# A nanobody against a ubiquitin-like domain

The starting design was a 122-residue nanobody, modelled with its CDR3 loop lying along a strand and against the neighbouring helix of its target, a ubiquitin-like domain-containing protein from Emiliania huxleyi.

Target: MADEAKPEVNKINVRVKNQGGEEIHFALKSTTKLSKMMQAYADRQGQPVDSFRFVFDGERLNPDHTVDDAGLEDQDSIDAFQEQVGGHADKERAAPSFGK

Starting design: QVQLVESGGGLVQAGGSLRLSCAASGSTFGIAAMGWYRQAPGKQRELVAVIDDDGRTNYADSVEGRSTISSDNAKNTVYLQLSSLKPEDTAVYYCNAAKKFGNYRDIYLVYWGQGTQVTVSS

The two are predicted to dock like this:
């Protein structure tokens, strides 16, 4: 009964859809950490994982959660947004007159 | 990266039989399971049958006892034998394949075929 890696048993099909409407389809176990799925998506796109935000049902997915923790079900769709990193980083790194 | 080509669909009378084929080509190393889904007009796509690389199978209740999924690993091909066909089996039948990706143990890339129409008439 311990089928740890079989695609059909206890796996769901989810789609990750980008802003352009392109989709990547994954089969995931209920125990799969979302960080693994996010990294797999980023690897397929050839982009760093931290350049994407993943949203399901209006909420940003937590990479430390599992598929089950996030409430993902078979045939669910996750939105992937590629963020332009710039404005917020300036605020945190804007300590200009520190003359060392 | 993986191409799936379904064949064997068509028009068949109720009570008849049909064998669907799905051939995988391209980067097929690492395919761990292949399956058949169907989508009738106005309905969600649903599982029909799946076979994994250990030969384990799973069937939807609606086709259990009337369908057999099998594989020919030498050809990267799976077959779905449907018998005792009913008009409610009318649908587009899609093949899919789950392939290992990178070093991920519990994540598979899923590829879909274009589908083949099965129409069951009286």
């Amino acid at each position: 009964m311990a089928d740890e890696a079989k695609p059909e048993v206890n796996k769901i099909n989810v789609r990750v859809k980008n802003q352009g409407g392109e989709e990547i389809h994954f089969a995931l176990k209920s125990t799969t950490k979302l960080s693994k799925m996010m990294q797999a998506y980023a690897d397929r796109q050839g982009q760093p994982v931290d350049s994407f935000r993943f949203v399901f049902d209006g909420e940003r997915l937590n990479p430390d959660h599992t598929v089950d923790d996030a409430g993902l079900e078979d045939q669910d769709s996750i939105d992937a947004f590629q963020e332009q990193v710039g404005g917020h980083a300036d605020k945190e790194r804007a300590a200009p007159s520190f003359g060392k | 990266q993986v191409q799936l080509v379904e064949s064997g669909g068509g028009l068949v009378q109720a009570g008849g039989s049909l064998r669907l084929s799905c051939a995988a080509s391209g980067s097929t190393f690492g395919i761990a399971a292949m399956g058949w889904y169907r989508q009738a007009p106005g309905k969600q796509r649903e599982l029909v049958a799946v076979i994994d690389d250990d030969g384990r199978t799973n069937y939807a209740d609606s086709v259990e006892g009337r369908s057999t999924i099998s594989s020919d690993n030498a050809k990267n091909t799976v077959y779905l034998q449907l018998s005792s066909l009913k008009p409610e089996d009318t649908a587009v039948y899609y093949c899919n394949a789950a392939k290992k990706f990178g070093n991920y143990r519990d994540i598979y890339l899923v590829y879909w075929g274009q589908g083949t129409q099965v129409t069951v008439s009286s």

Every structure and effect on binding described here was computed, not measured. Numbering runs sequentially along each chain rather than by an antibody scheme, and residues belong to the binder unless marked as the target's.

Y108 and V110 paired backbone to backbone with target A27 and H25. I107 nestled between strand and helix, among target F26, L28, T32, K36, M37 and A40. F101 and Y104 rested on the helix, where D106 formed a salt bridge with target K36. In CDR2, V50 touched target E8 in the N-terminal tail.

## The groove and its surrounding loops

The first mutant, A33L/D106G/I107T, ranked far worse than the starting design. G106 made backbone hydrogen bonds to target K29 and T32 but gave up the salt bridge. The smaller, polar T107 no longer reached target T32, K36 or A40, and L33 only grazed target K11. Lost charge pairing and thinner packing may both have contributed.

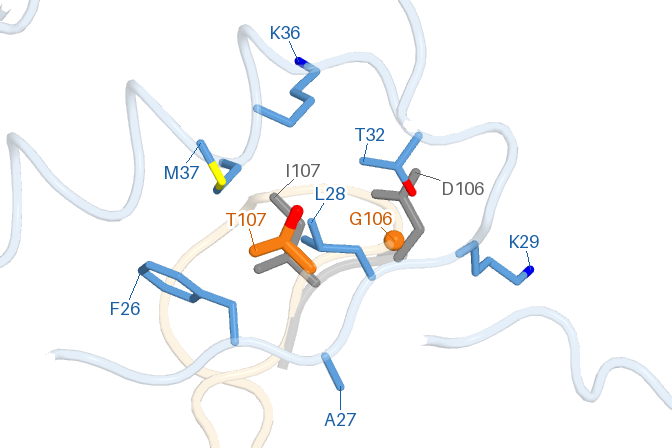
I107T and D106G near target F26, L28, K29 and K36, with old side chains gray, new ones orange and target residues blue. The close-ups each come from a single predicted structure, whose polar contacts are dashed; the text counts only contacts that most of the models share.

D52Y/R56E/L109G scored far below the start. Neither D52 nor R56 had held a steady contact, whereas L109 had leaned on target F26. The mutant could not be placed reliably, so it is only an inference that glycine removed useful packing and loosened the strand.

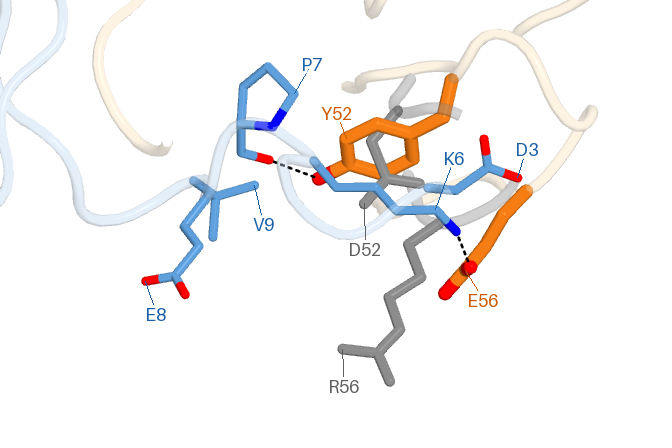
D52Y and R56E beside target D3 and K6 to V9.

F101D/D106F was a far poorer predicted binder, with no dependable pose. It put a charge where a ring had covered target A40, D43 and R44, and a ring where a charge had paired with target K36. Either exchange could have been costly.

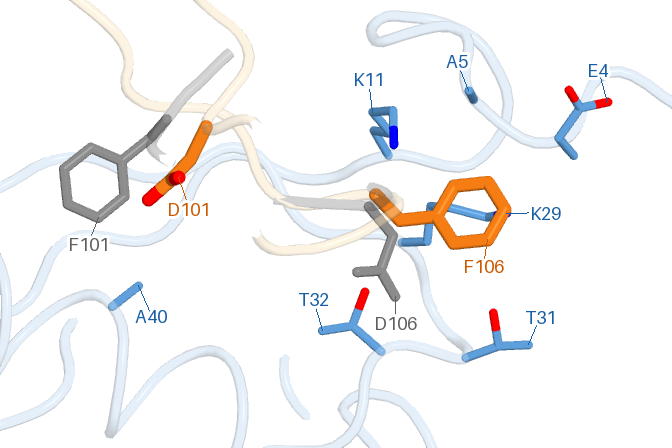
F101D and D106F, laid onto the earlier design's pose, with target K29, T32 and A40.

I107M/Y108I also ranked far worse, and its placement was uncertain. Flexible methionine replaced the branched residue in the groove, while isoleucine replaced the ring lying against target K11. Their effects could not be separated.

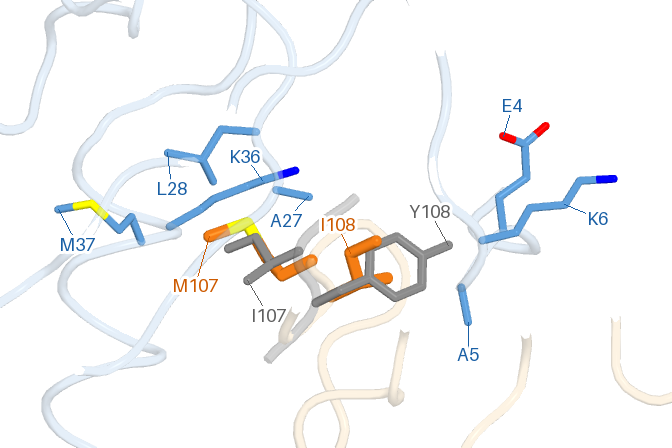
I107M and Y108I with target A27, L28, K36 and M37.

F101I/R105I was predicted to be very harmful, and no trustworthy complex emerged. R105 had lacked a steady partner, which makes the loss of the F101 ring from the target helix the more obvious suspect, although removing a charge may also have mattered.

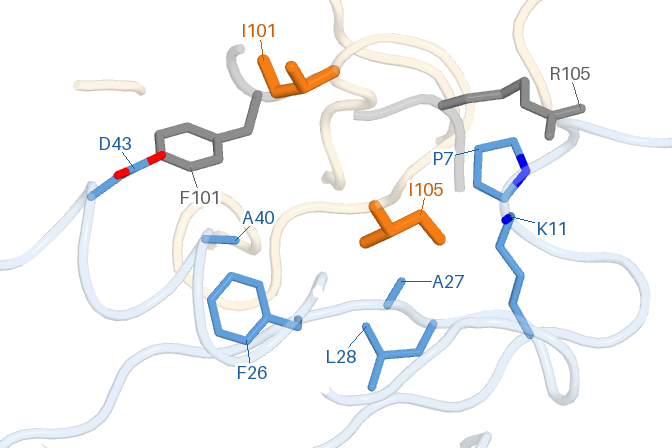
F101I and R105I, superposed on the earlier design's pose, with target F26, A40 and D43.

## Along the paired strands

A32N/Y108I scored far below the start and gave no clear binding mode. A32 had made no lasting contact, while Y108 had both paired with the target strand and touched target K11. A second setback involving Y108I suggested that this position needs a flat ring.

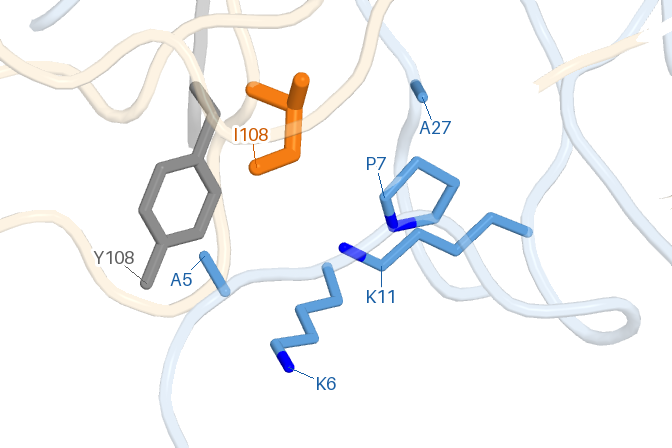
Y108I among target P7, K11 and A27.

With D106Y/L109V, the design again ranked far worse. The mutations removed the charge facing target K36 and shortened the side chain on target F26, but the model was too uncertain to show any replacement contacts.

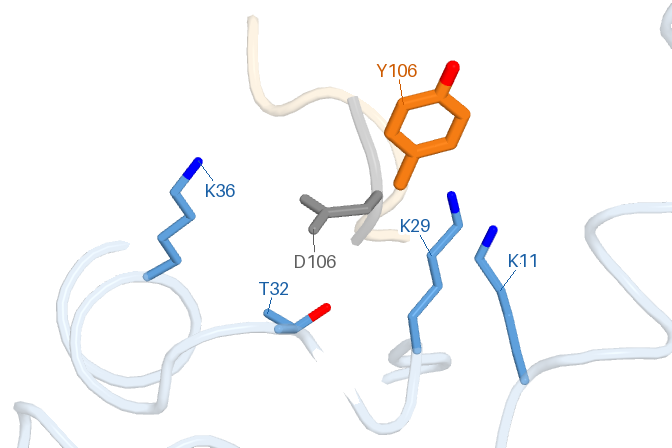
D106Y near target K29, T32 and K36.

A33M/V110I was a much poorer predicted binder. I110 kept the contacts of valine and added target N13, while M33 brushed the target's tail. Elsewhere, Y104 lost its hydrogen bond to the backbone of target A40. These modest changes do not readily explain so large a drop.

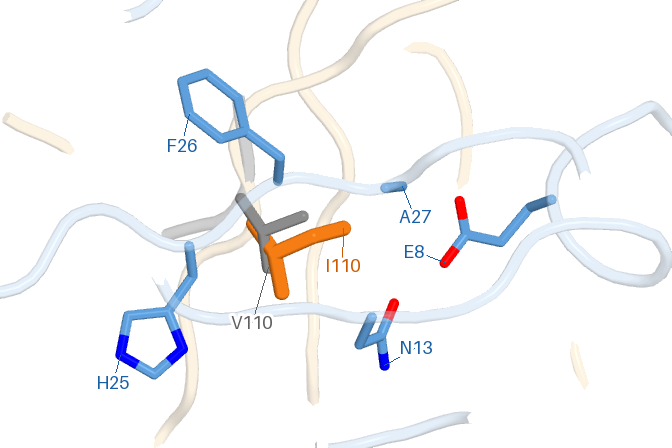
V110I with target N13, H25, F26 and A27.

V50K/V110S ranked far worse, leaving the start as the best design so far. K50 still touched target E8. S110 kept the backbone pairing and hydrogen-bonded to target N13, but lost target A27. I107 also slipped from target L28 and T32, and Y104 lost its bond to target A40. The new polar contact apparently could not make up for looser packing.

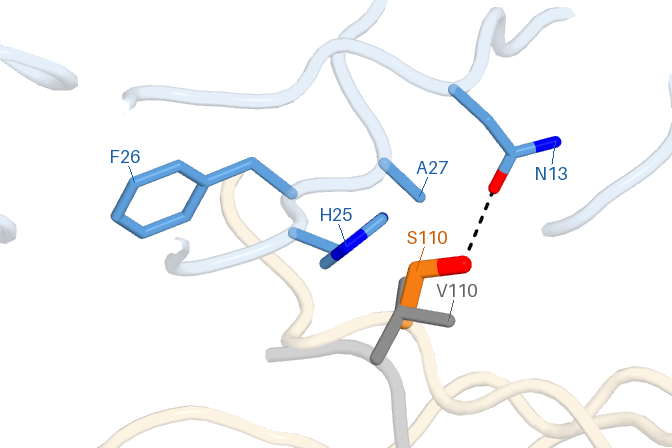
V110S beside target N13 and H25 to A27.

## The helix face and the groove

F101Y/Y108F scored above the start and became the best design so far. Y101 added hydrogen bonds to the backbone of target A40 and R44, while F108 preserved the contacts with target K11 and A27. Both positions stayed aromatic. The hydroxyl gained at 101 may have helped, but neither mutation was tested alone.

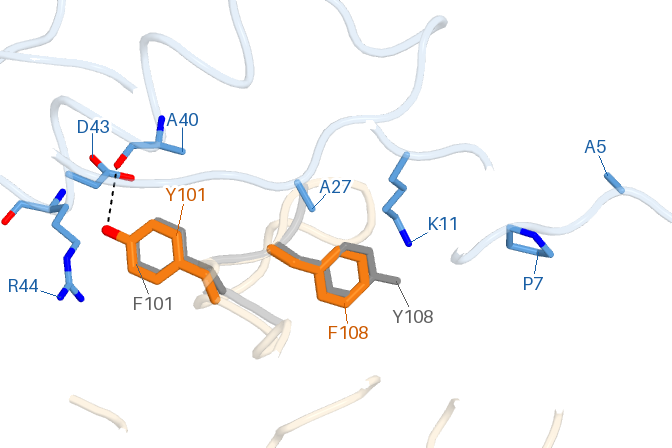
F101Y and Y108F with target K11, A27, A40 and R44.

Adding R56E/I107V to that design was predicted to be very harmful. Valine, one carbon smaller, lost touch with target T32 and A40, and Y101 lost its bond to target A40. E56 only skimmed target V9, seemingly offering little in return.

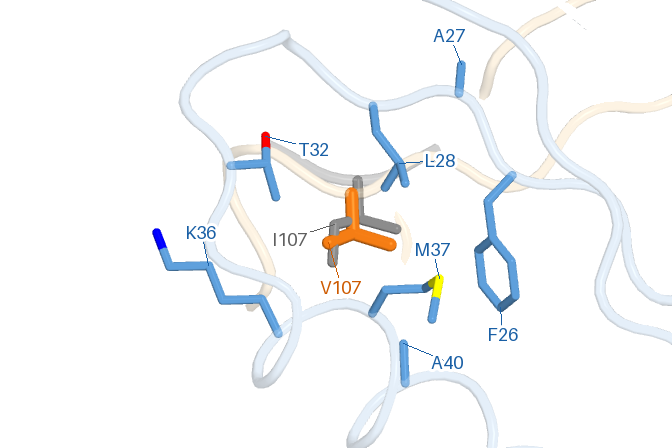
I107V amid target F26, L28, T32, K36, M37 and A40.

R56E/I107V/L109I ranked worse than the best design so far, though by a smaller margin. I109 touched target F26 and R44 as leucine had, V107 covered less of the groove than isoleucine, and E56 found no steady partner. Y101 traded its bonds to the target backbone for one to target D43. Only L109I distinguished this mutant from the previous one, so it appeared helpful here, perhaps because β-branched residues suit strands.

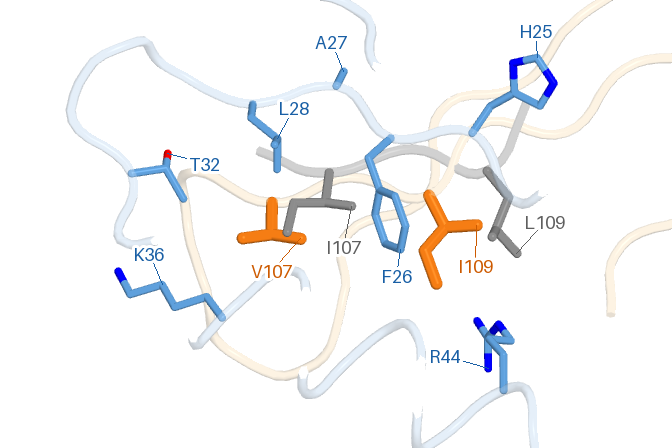
I107V and L109I with target F26, L28, K36 and R44.

I107V/L109I/Y111W was a better predicted binder and was carried forward alongside F101Y/Y108F. V107 touched only target L28 and K36, I109 kept target F26 and R44, and W111 grazed target R44 as tyrosine had. Y37 and Y101 lost hydrogen bonds, but V50 and D52 gained target P7, and R56 gained target A5. The mutated sites explain little, so the benefit may have come from this closer fit to the tail.

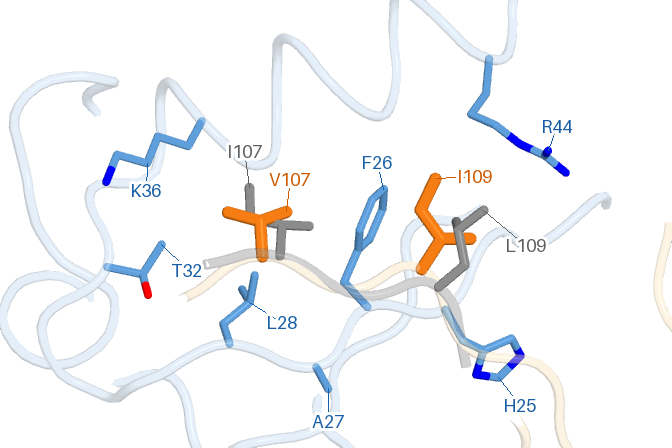
I107V and L109I between target H25 to L28 and target K36 and R44.

## CDR2, CDR3 and the target's tail

D52M/F108Y scored below this new best design. M52 still touched target P7, and Y108 kept the contacts of phenylalanine. However, L47 lost target V9, and R56 no longer lay against target A5 and P7, suggesting a poorer fit around the tail.

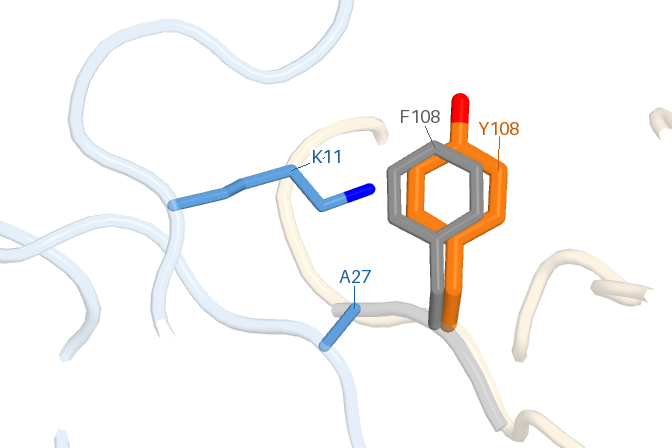
F108Y beside target K11 and A27.

Y104F/F108V ranked far worse and had no reliable pose. It removed a hydroxyl from the residue on target K36 and the ring from the residue on target K11. The result fitted the apparent aromatic preference at 108, although Y104F may have shared the blame.

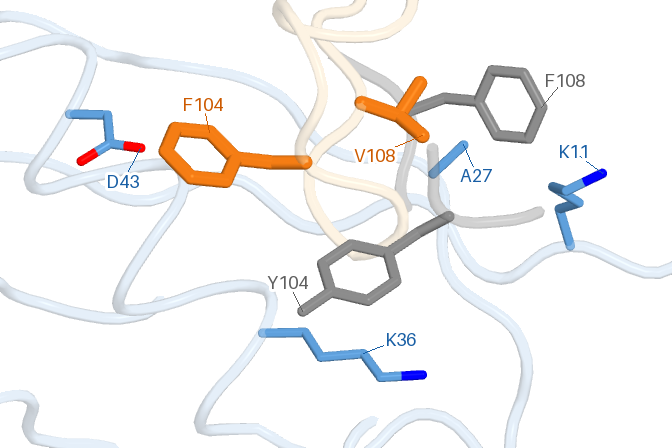
Y104F and F108V, laid onto the earlier design's pose, with target K11, A27, K36 and D43.

D52F/V107F was predicted to be very harmful, and its position on the target was unresolved. Bulky rings replaced small side chains that had touched target P7 in the tail and target L28 and K36 in the groove. Crowding at either site is plausible.

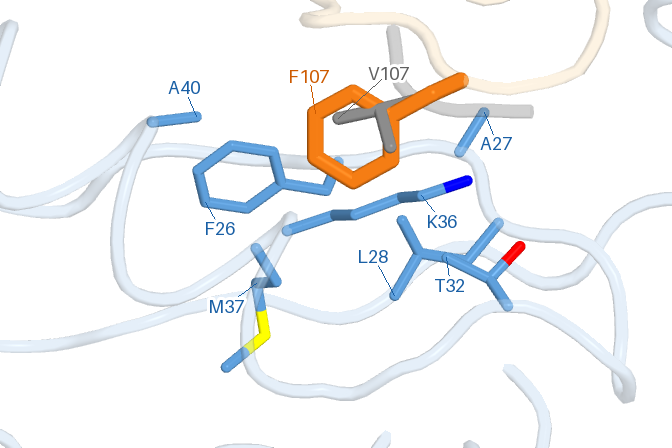
V107F with target F26, L28, K36 and M37.

V50A/R56E ranked better than the best design so far and was kept. The smaller A50 touched target E8 instead of P7, and E56 exchanged the contacts of arginine with target A5 and P7 for a salt bridge to target K6. A33 now met target P7, L47 met target E8, and Q1 hydrogen-bonded to target R44. Earlier mutants carrying R56E had all ranked worse, so any benefit probably depended on context, perhaps on alanine letting the tail settle differently.

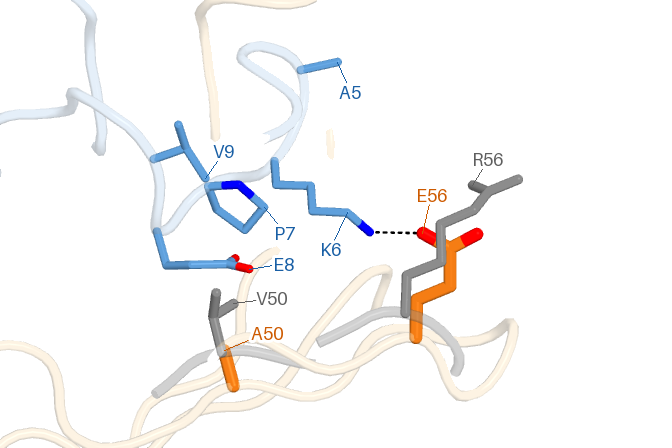
V50A and R56E beside target A5, K6, P7, E8 and V9.

## The whole interface

The best design overall carried V50A/R56E/F101Y/I107V/Y108F/L109I/Y111W. It was a far better predicted binder than the start, with a confidently modelled interface.

Final design: QVQLVESGGGLVQAGGSLRLSCAASGSTFGIAAMGWYRQAPGKQRELVAAIDDDGETNYADSVEGRSTISSDNAKNTVYLQLSSLKPEDTAVYYCNAAKKYGNYRDVFIVWWGQGTQVTVSS

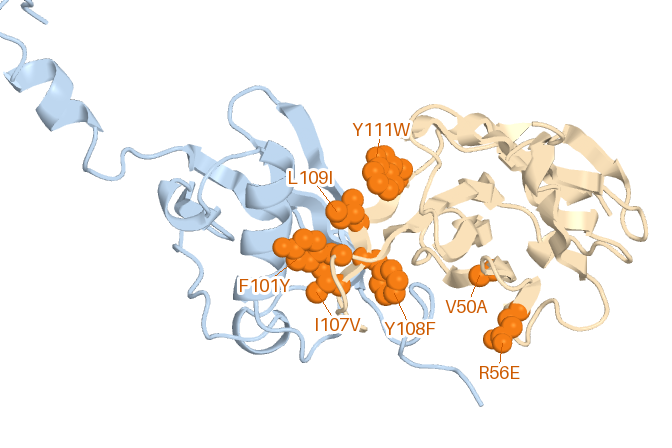
The final complex, with the target pale blue, the binder pale orange and side chains that differ from the start as orange spheres.

The predictions favor a CDR3 that pairs with target H25 and A27 through the backbone of positions 110 and 108, with valine at 110 and an aromatic ring at 108. They favor branched aliphatic residues at 107 and 109, facing target L28 and F26, aromatics at 101 and 104 on the helix, and aspartate at 106 opposite target K36. At the tail, the best model combined a small residue at 50 with acids at 52 and 56, both paired with target K6.

Because mutations came in groups, the warnings are less certain. The predictions argue against removing the rings at 101 and 108 or the charge at 106, placing polar or bulky residues at 107, shrinking 109, or replacing the valine at 110.